# Substitutions in an antibody Fv against an excisionase family DNA binding protein

The bacterial target (residues given without a prefix): MSDELEVEPPQPVVNETPYAFSIENAALYTGSSVWEIRDALRRGDLTPSYRGTKIRIKRSELEAWVDAMPNERL

The starting Fv (heavy chain H: and light chain L:, each numbered sequentially): VH: QVQLQQSGGGSVKPGGSLKLSCSASGFNIRSFSMSWVRQTPEKRLEWVASMFVDSDPDYPDTVKGRFTISRDTVKNIVYLQMSSLRSEDTAMYYCVRIKTGSYYWGQGTTVTVSS VL: DVLLTQTPLSLPVSLGEQASISCRSSQSLLLSNGNNSLEWYLQKPGQSPKLLIYKASYRESGVPDRFSGSGSGTDFTLKISRVEAEDLGIYYCFQHFQPPYTFGGGTKLEIK

This is the structural model for those sequences.
């Protein structure tokens, strides 16, 4: 007894890089801790956007923030 | 064109109360940490309150329990409610928008606490 | 609490001289990301303080390049390579490393 299933076309692979991130996902995206993201928000190093009452941080903000970190220590 | 317009200062006796206002234009206060900093007659600068984007307000022990920072995001105003005022609270009070490389200070509001 | 000690308290200079102001912190201001959480402000007579230097060494937009900040950890210096009349006033260092956030006691730059 064989199962005859119609094969659906493979789903396209979607690039899932979001335009904006929650605080938790911003930490994952940048390799930072949640505390570091919150600290950057407190200091004004990152400027948030909002979706209703929820903080979102634009990808462009996060990437500029990472790019501005020093490359070396003295 | 960021602007911080301050009001609500004046003279009060010890034990009195005042509410300072800081009206913001050119940005949404919801998106920035906002602080109050005071300058004593001796020209010392002292942080007295912060309202953060994603944290509870914070205060130094010198004013904790007597001062409350608050905001109205519809009117775009930051407040400092001051209670149980003492002579050492006499100062010029500044409202400050926190942004790295772009801290913006209001014009200041004078509070005088004297008998 | 983080204590910031500025020296000198008063700094008389002639126009065109170099000026150097020290700020020492009771503990390191170096954040885990490698930035120092130390700022320099100038308050001219009758004005609100204005940011000059952030992260110990970066000039705010519009600040002349005769101003430079240096140092890391606990010892910081502000230098003015050629003092002009518009540079006179009181200079403050400020830490935003941890609460309570604190200012140095100020250094008054004045004409000799």
């Amino acid at each position: 007894m064989s199962d005859e299933l119609e094969v659906e076309p493979p789903q396209p692979v979607v690039n899932e890089t979001p335009y904006a991130f929650s605080i938790e996902n911003a930490a994952l995206y940048t390799g930072s801790s949640v505390w570091e993201i919150r600290d950057a928000l407190r200091r004004g190093d990152l400027t948030p956007s909002y979706r209703g009452t929820k903080i979102r941080i634009k990808r462009s903000e996060l990437e500029a923030w990472v790019d501005a970190m020093p490359n070396e220590r003295l | 064109q960021v602007q911080l317009q301050q009001s609500g200062g004046g003279s009060v006796k010890p034990g009195g109360s005042l509410k300072l206002s800081c009206s913001a234009s050119g940005f949404n206060i919801r998106s920035f940490s906002m602080s109050w900093v005071r300058q004593t007659p001796e020209k010392r600068l002292e942080w007295v309150a912060s309202m953060f984007v994603d944290s509870d307000p914070d205060y130094p022990d010198t004013v904790k329990g007597r001062f409350t920072i608050s905001r109205d995001t519809v009117k775009n105003i930051v407040y400092l409610q001051m209670s149980s005022l003492r002579s050492e609270d006499t100062a010029m009070y500044y409202c400050v928008r926190i942004k790295t490389g772009s801290y913006y200070w209001g014009q200041g509001t004078t509070v005088t606490v004297s008998s | 609490d983080v204590l910031l000690t500025q020296t000198p308290l008063s700094l008389p200079v002639s126009l065109g001289e170099q000026a150097s102001i020290s700020c020492r912190s009771s503990q390191s201001l170096l954040l885990s990301n490698g930035n120092n959480s130390l700022e320099w402000y100038l308050q001219k007579p009758g004005q609100s303080p204005k940011l000059l230097i952030y992260k110990a060494s970066y000039r705010e937009s519009g600040v002349p390049d005769r101003f430079s900040g240096s140092g890391s950890g606990t010892d910081f210096t502000l230098k003015i390579s050629r003092v002009e009349a518009e540079d006179l006033g009181i200079y403050y260092c400020f830490q935003h490393f941890q609460p309570p956030y604190t200012f140095g006691g100020g250094t008054k730059l004045e004409i000799k």

All structures and binding effects here were predicted by a model and are not experimental findings.

## F to Y at position H:32, S to G at H:55, I to L at H:98, S to D at L:32

Binding to the target was assessed for this mutant, and was predicted to be much weaker than for the starting design. Originally, H:F32 lay against T47, H:I98 against R43, and L:S32 hydrogen-bonded to E36. The mutant could not be placed reliably, but aspartate beside E36 might have caused charge repulsion.

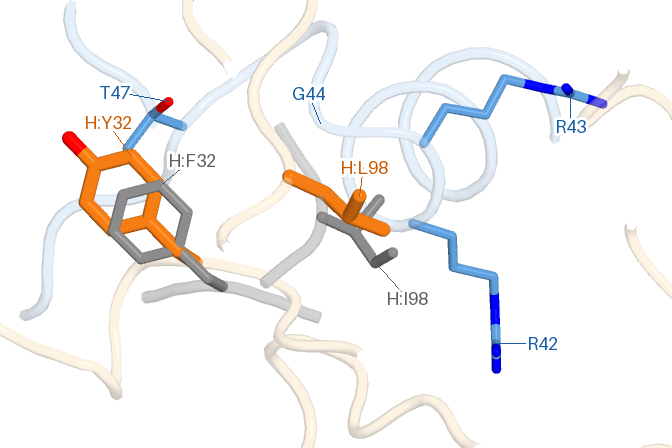
H:I98L and H:F32Y near target R42, R43, G44 and T47, with old side chains gray, new ones orange and target residues blue. The close-ups each come from a single predicted structure, whose polar contacts are dashed; the text follows the consensus of the predictions, so the two can differ.

## K to S at position H:99, N to F at L:33

Predicted binding was greatly diminished by this pair, and the binding geometry became uncertain. H:K99 in CDR-H3 had hydrogen-bonded to T47, which a short serine might not reach. L:N33 had only grazed P70.

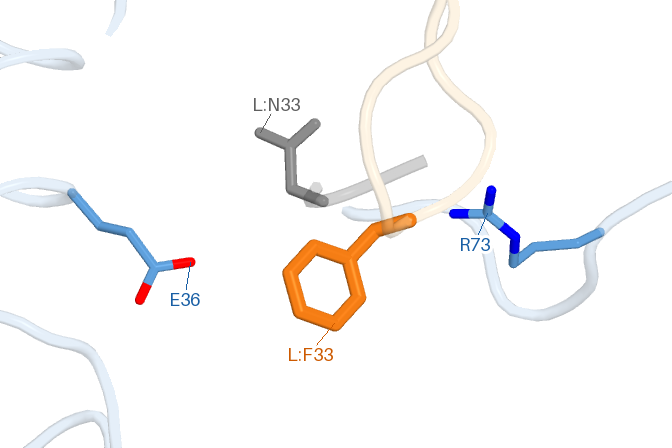
L:N33F, overlaid on the earlier pose, near target E36 and R73.

## N to T at position L:33, S to G at L:37

These CDR-L1 substitutions gave a tighter predicted binder than the starting design, and both were carried forward. L:T33 settled against M69, whose nonpolar side chain may suit threonine's methyl group. L:G37 gave up serine's hydrogen bond to R43, and L:F97 lost its backbone bond there, so neither bond seemed essential.

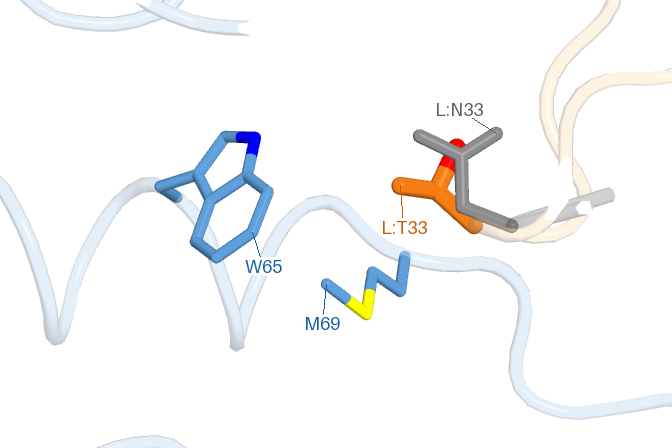
L:N33T near target W65 and M69.

## S to A at position H:31, T to N at H:100

This mutant was predicted to bind worse than the best design so far. Position H:31 stayed marginal to the interface. H:T100 had hydrogen-bonded to D45 and the backbone of G44 and D45, whereas asparagine kept only the backbone-to-backbone bond with G44 and contact with D45. This target loop may prefer a short hydroxyl side chain.

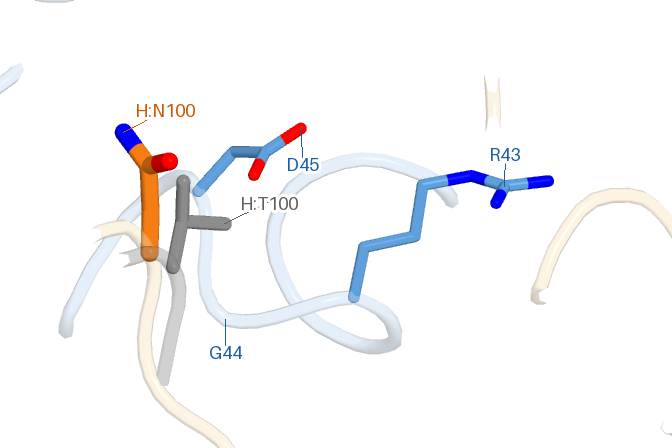
H:T100N near target R43, G44 and D45.

## V to Y at position H:53, D to N at H:54, Y to F at L:58, F to D at L:97

The predicted effect was weaker binding. H:Y53 extended valine's contact with L41 and P48 to R42 and I55, L:F58 met A68, and L:D97 made a backbone hydrogen bond to R42. However, neutral H:N54 lost aspartate's salt bridge with R38 and its contact with I55, which may have outweighed those gains.

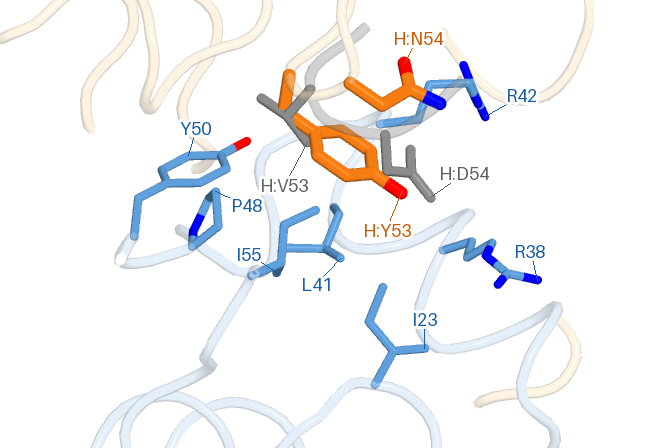
H:V53Y and H:D54N near target R38, L41, R42, P48 and I55.

## F to N at position H:32, S to W at H:33, T to F at L:33, H to D at L:96

When this mutant was assessed, it was predicted to bind far less strongly than the best design so far, with no dependable placement. The original residues had engaged T47, the R42 backbone, M69 and R43, respectively. Tryptophan may have been too bulky for serine's place, but no single cause was isolated.

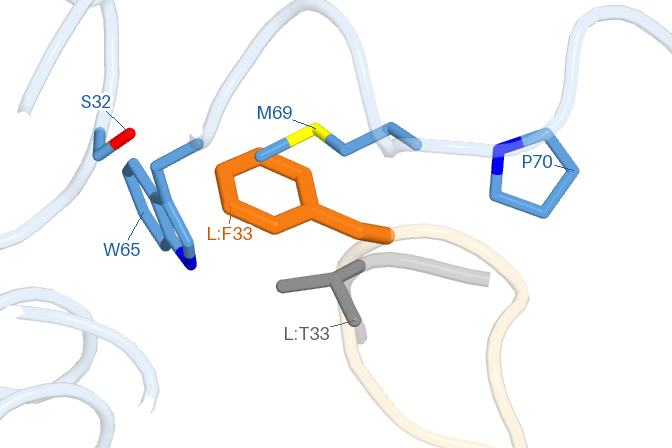
L:T33F, overlaid on the earlier pose, near target W65, M69 and P70.

## I to S at position H:98, K to V at L:55

These substitutions sharply diminished predicted binding and left the complex poorly defined. H:I98 had rested against R43, and L:K55 in CDR-L2 had formed a salt bridge with D45. Serine offers little nonpolar surface and valine has no charge, so either could have contributed.

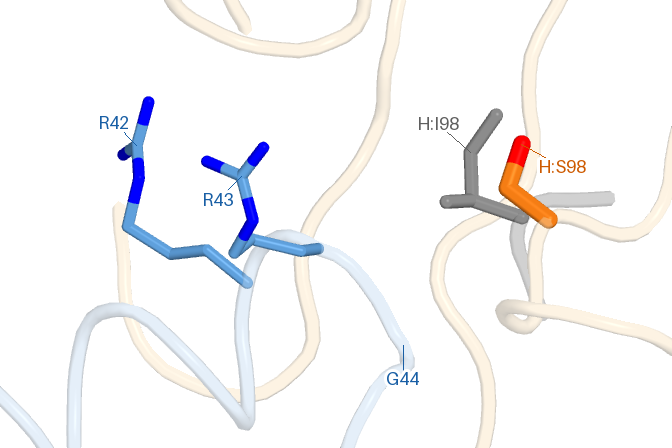
H:I98S near target R42, R43 and G44.

## I to V at position H:98, G to N at L:34

The result was a much looser predicted binder than the best design so far. Valine, one carbon shorter, only brushed R43, and L:N34 found no lasting partner. The nearby L:S32 and L:T33 lost E36 and M69, suggesting that replacing the flexible glycine disturbed CDR-L1.

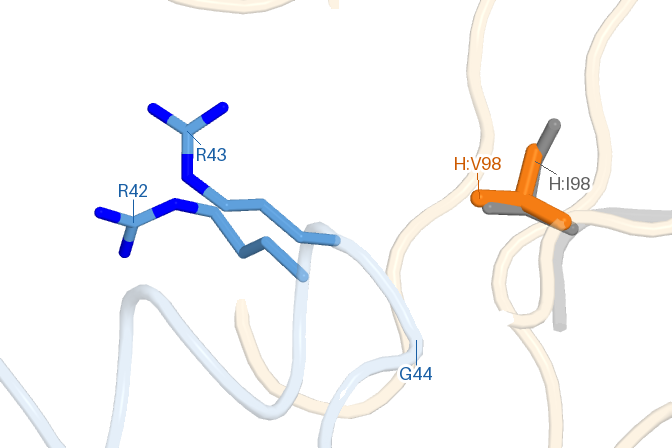
H:I98V near target R42, R43 and G44.

## R to T at position H:30, S to K at H:33, T to H at H:100, Y to A at L:58

This mutant was expected to bind much worse, and its position on the target was unresolved. L:Y58 had been peripheral, but H:R30 had held Y50 and G52, H:S33 the R42 backbone, and H:T100 G44 and D45. Changing these hydrogen-bonding residues together probably removed too much support.

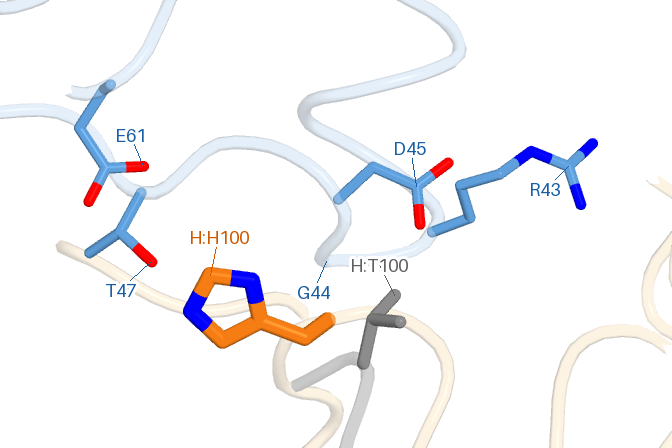
H:T100H, overlaid on the earlier pose, near target R43, G44 and D45.

## F to Y at position H:52, V to P at H:53

These CDR-H2 substitutions had the predicted effect of stronger binding, and both were kept. H:Y52 preserved the aromatic contact with R42. H:P53 left L41, stayed against P48 and gained a backbone hydrogen bond to Y50, while H:S31 now bonded to the P48 backbone. Proline may have steadied the loop, although its effect was not separated from tyrosine's.

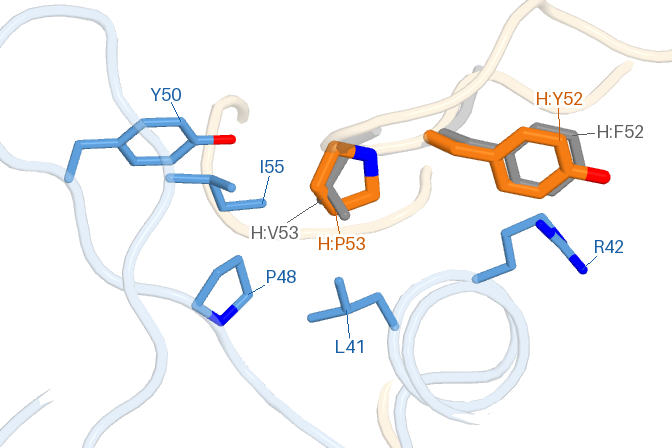
H:V53P and H:F52Y near target L41, R42, P48 and Y50.

## S to G at position H:31, P to L at H:53

On assessment, this mutant's predicted binding was far weaker than that of the best design so far. Both positions lost P48: glycine bonded through its backbone to Y50 instead, and leucine turned to I55. The H:D54 salt bridge with R38 also disappeared, perhaps because the larger leucine displaced CDR-H2.

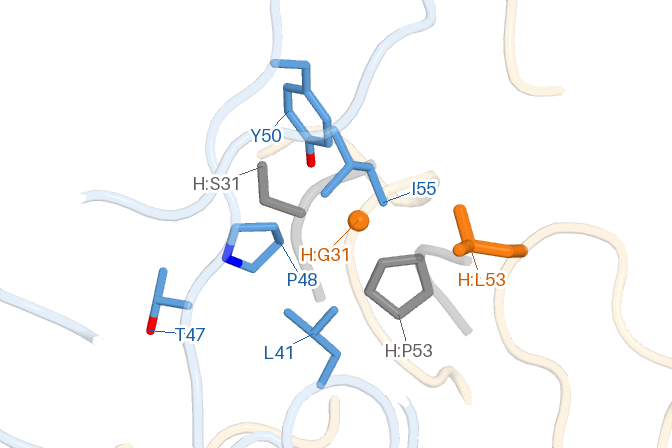
H:S31G and H:P53L near target P48, Y50 and I55.

## S to T at position H:33, L to Y at L:31

Modelled binding was diminished by this pair. H:S33 had hydrogen-bonded to the backbone of L41 and R42, but threonine reached only R42. L:Y31 kept leucine's contact with R43 and added a hydrogen bond, yet L:H96 lost its bond to R43 and H:S55 its bond to R42. The extra bulk may have crowded these neighbours.

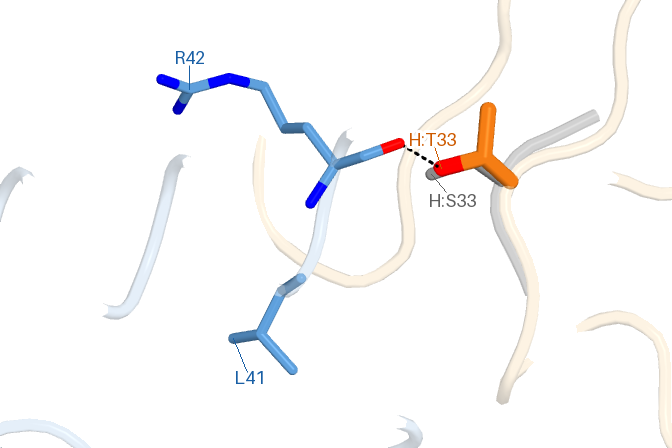
H:S33T near target L41 and R42.

## F to M at position H:32, Y to L at H:52, G to Q at L:34, F to R at L:97

These substitutions produced a looser predicted binder than the best design so far. H:M32 lost T47, H:L52 scarcely reached R42, and L:Q34 made no stable contact. L:R97 exchanged R43 for W35, and the Fv shifted, pulling H:R30 from Y50 and G52. The aromatic rings may have helped keep it seated.

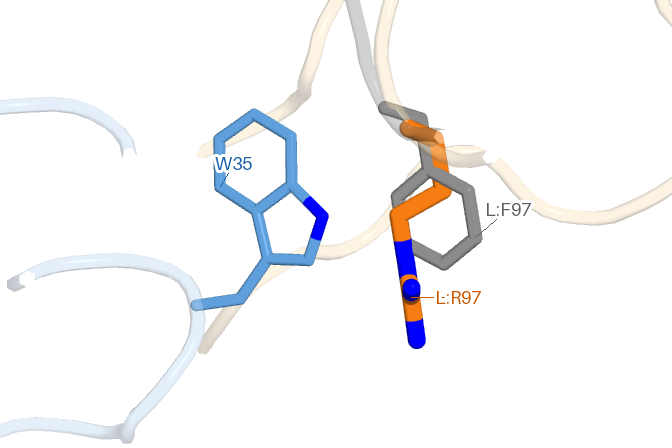
L:F97R near target W35, with the old binder overlaid on the new pose.

## S to Q at position H:31, T to S at H:100, Y to T at H:103, N to F at L:35

This mutant was predicted to bind better and became the best design so far. H:Q31 retained the hydrogen bond to the P48 backbone and reached Y50. H:S100 gave up some of threonine's bonds to the target backbone but still held G44 and D45, while H:T103 lost only a faint contact with R43. L:F35 covered A68, M69 and P70, where asparagine had met only P70. A ring plausibly suited this nonpolar patch, though no substitution was tested alone.

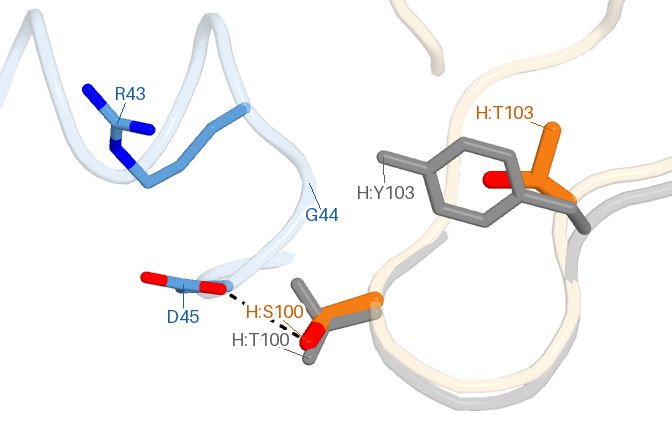
H:T100S and H:Y103T near target R43, G44 and D45.

## R to W at position H:30, S to W at H:100

The computed effect was much weaker binding. H:W30 kept Y50 but lost arginine's hydrogen bond to the G52 backbone. H:W100 gained contact with R43 but lost serine's hydrogen bond to D45. Added bulk apparently could not replace these polar interactions.

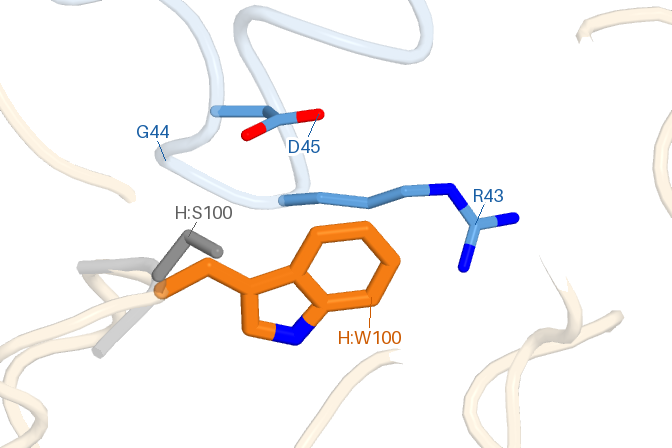
H:S100W near target R43, G44 and D45.

## K to L at position H:99, S to T at H:100

Assessed against the best design so far, this mutant was predicted to bind less strongly. H:T100 regained its earlier bonds to the backbone of R43, G44 and D45. Leucine could not replace lysine's hydrogen bond to T47, making that loss the likelier cause.

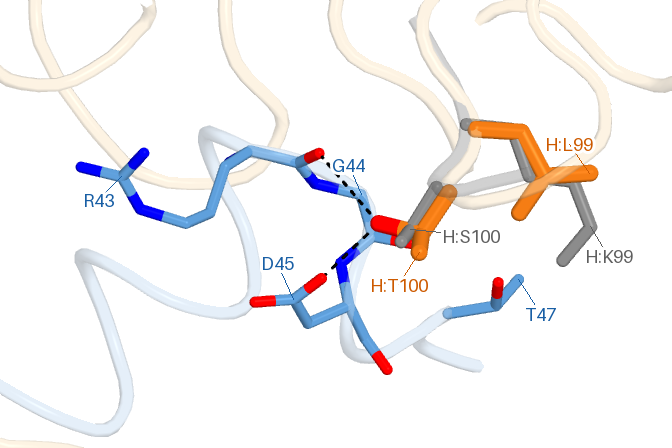
H:S100T and H:K99L near target R43, G44, D45 and T47.

## K to R at position H:99, F to Y at L:35

Predicted binding was diminished by these conservative substitutions. Arginine kept the charge but lost the T47 hydrogen bond, suggesting that lysine's geometry mattered. L:Y35 stayed against M69 and P70 but traded nonpolar contact with A68 for a hydrogen bond to its backbone.

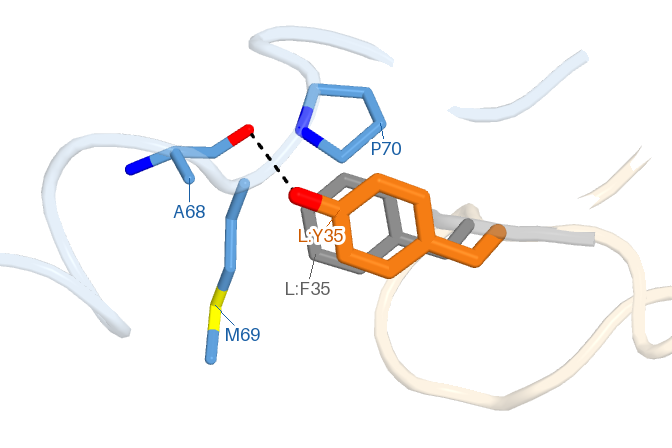
L:F35Y near target A68, M69 and P70.

## What the predictions favored

The best design overall carried H:Q31, H:Y52, H:P53, H:S100, H:T103, L:T33, L:F35 and L:G37. It had a confidently modelled interface and was predicted to bind far better than the start.

Its sequence: VH: QVQLQQSGGGSVKPGGSLKLSCSASGFNIRQFSMSWVRQTPEKRLEWVASMYPDSDPDYPDTVKGRFTISRDTVKNIVYLQMSSLRSEDTAMYYCVRIKSGSTYWGQGTTVTVSS VL: DVLLTQTPLSLPVSLGEQASISCRSSQSLLLSTGFNGLEWYLQKPGQSPKLLIYKASYRESGVPDRFSGSGSGTDFTLKISRVEAEDLGIYYCFQHFQPPYTFGGGTKLEIK

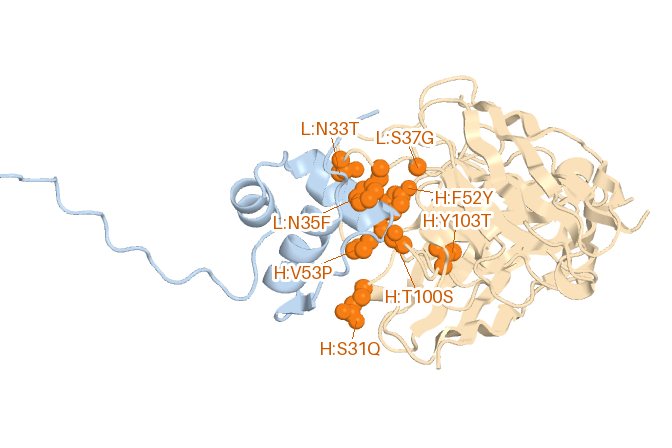
The final complex, with the target pale blue, the binder pale orange and side chains that differ from the start as orange spheres.

Around target R42 to T47, the predictions favored serine at H:33, an aromatic ring at H:52, isoleucine at H:98, lysine at H:99 and a small hydroxyl side chain at H:100, with L:L31 and L:H96 against R43. They also favored the charged partners H:D54 for R38 and L:K55 for D45, and serine at L:32 for E36.

From P48 to G52, the preferred residues were H:R30, a hydrogen-bonding side chain at H:31 and a compact one at H:53. The patch of W65, A68, M69 and P70 suited threonine at L:33 and phenylalanine at L:35.

Because substitutions always came in groups, each preference remained an inference. The predictions argued against bulk at H:33, H:53 and H:100, against replacing H:I98, H:K99 or L:G34, and against gaining contacts at the cost of a salt bridge.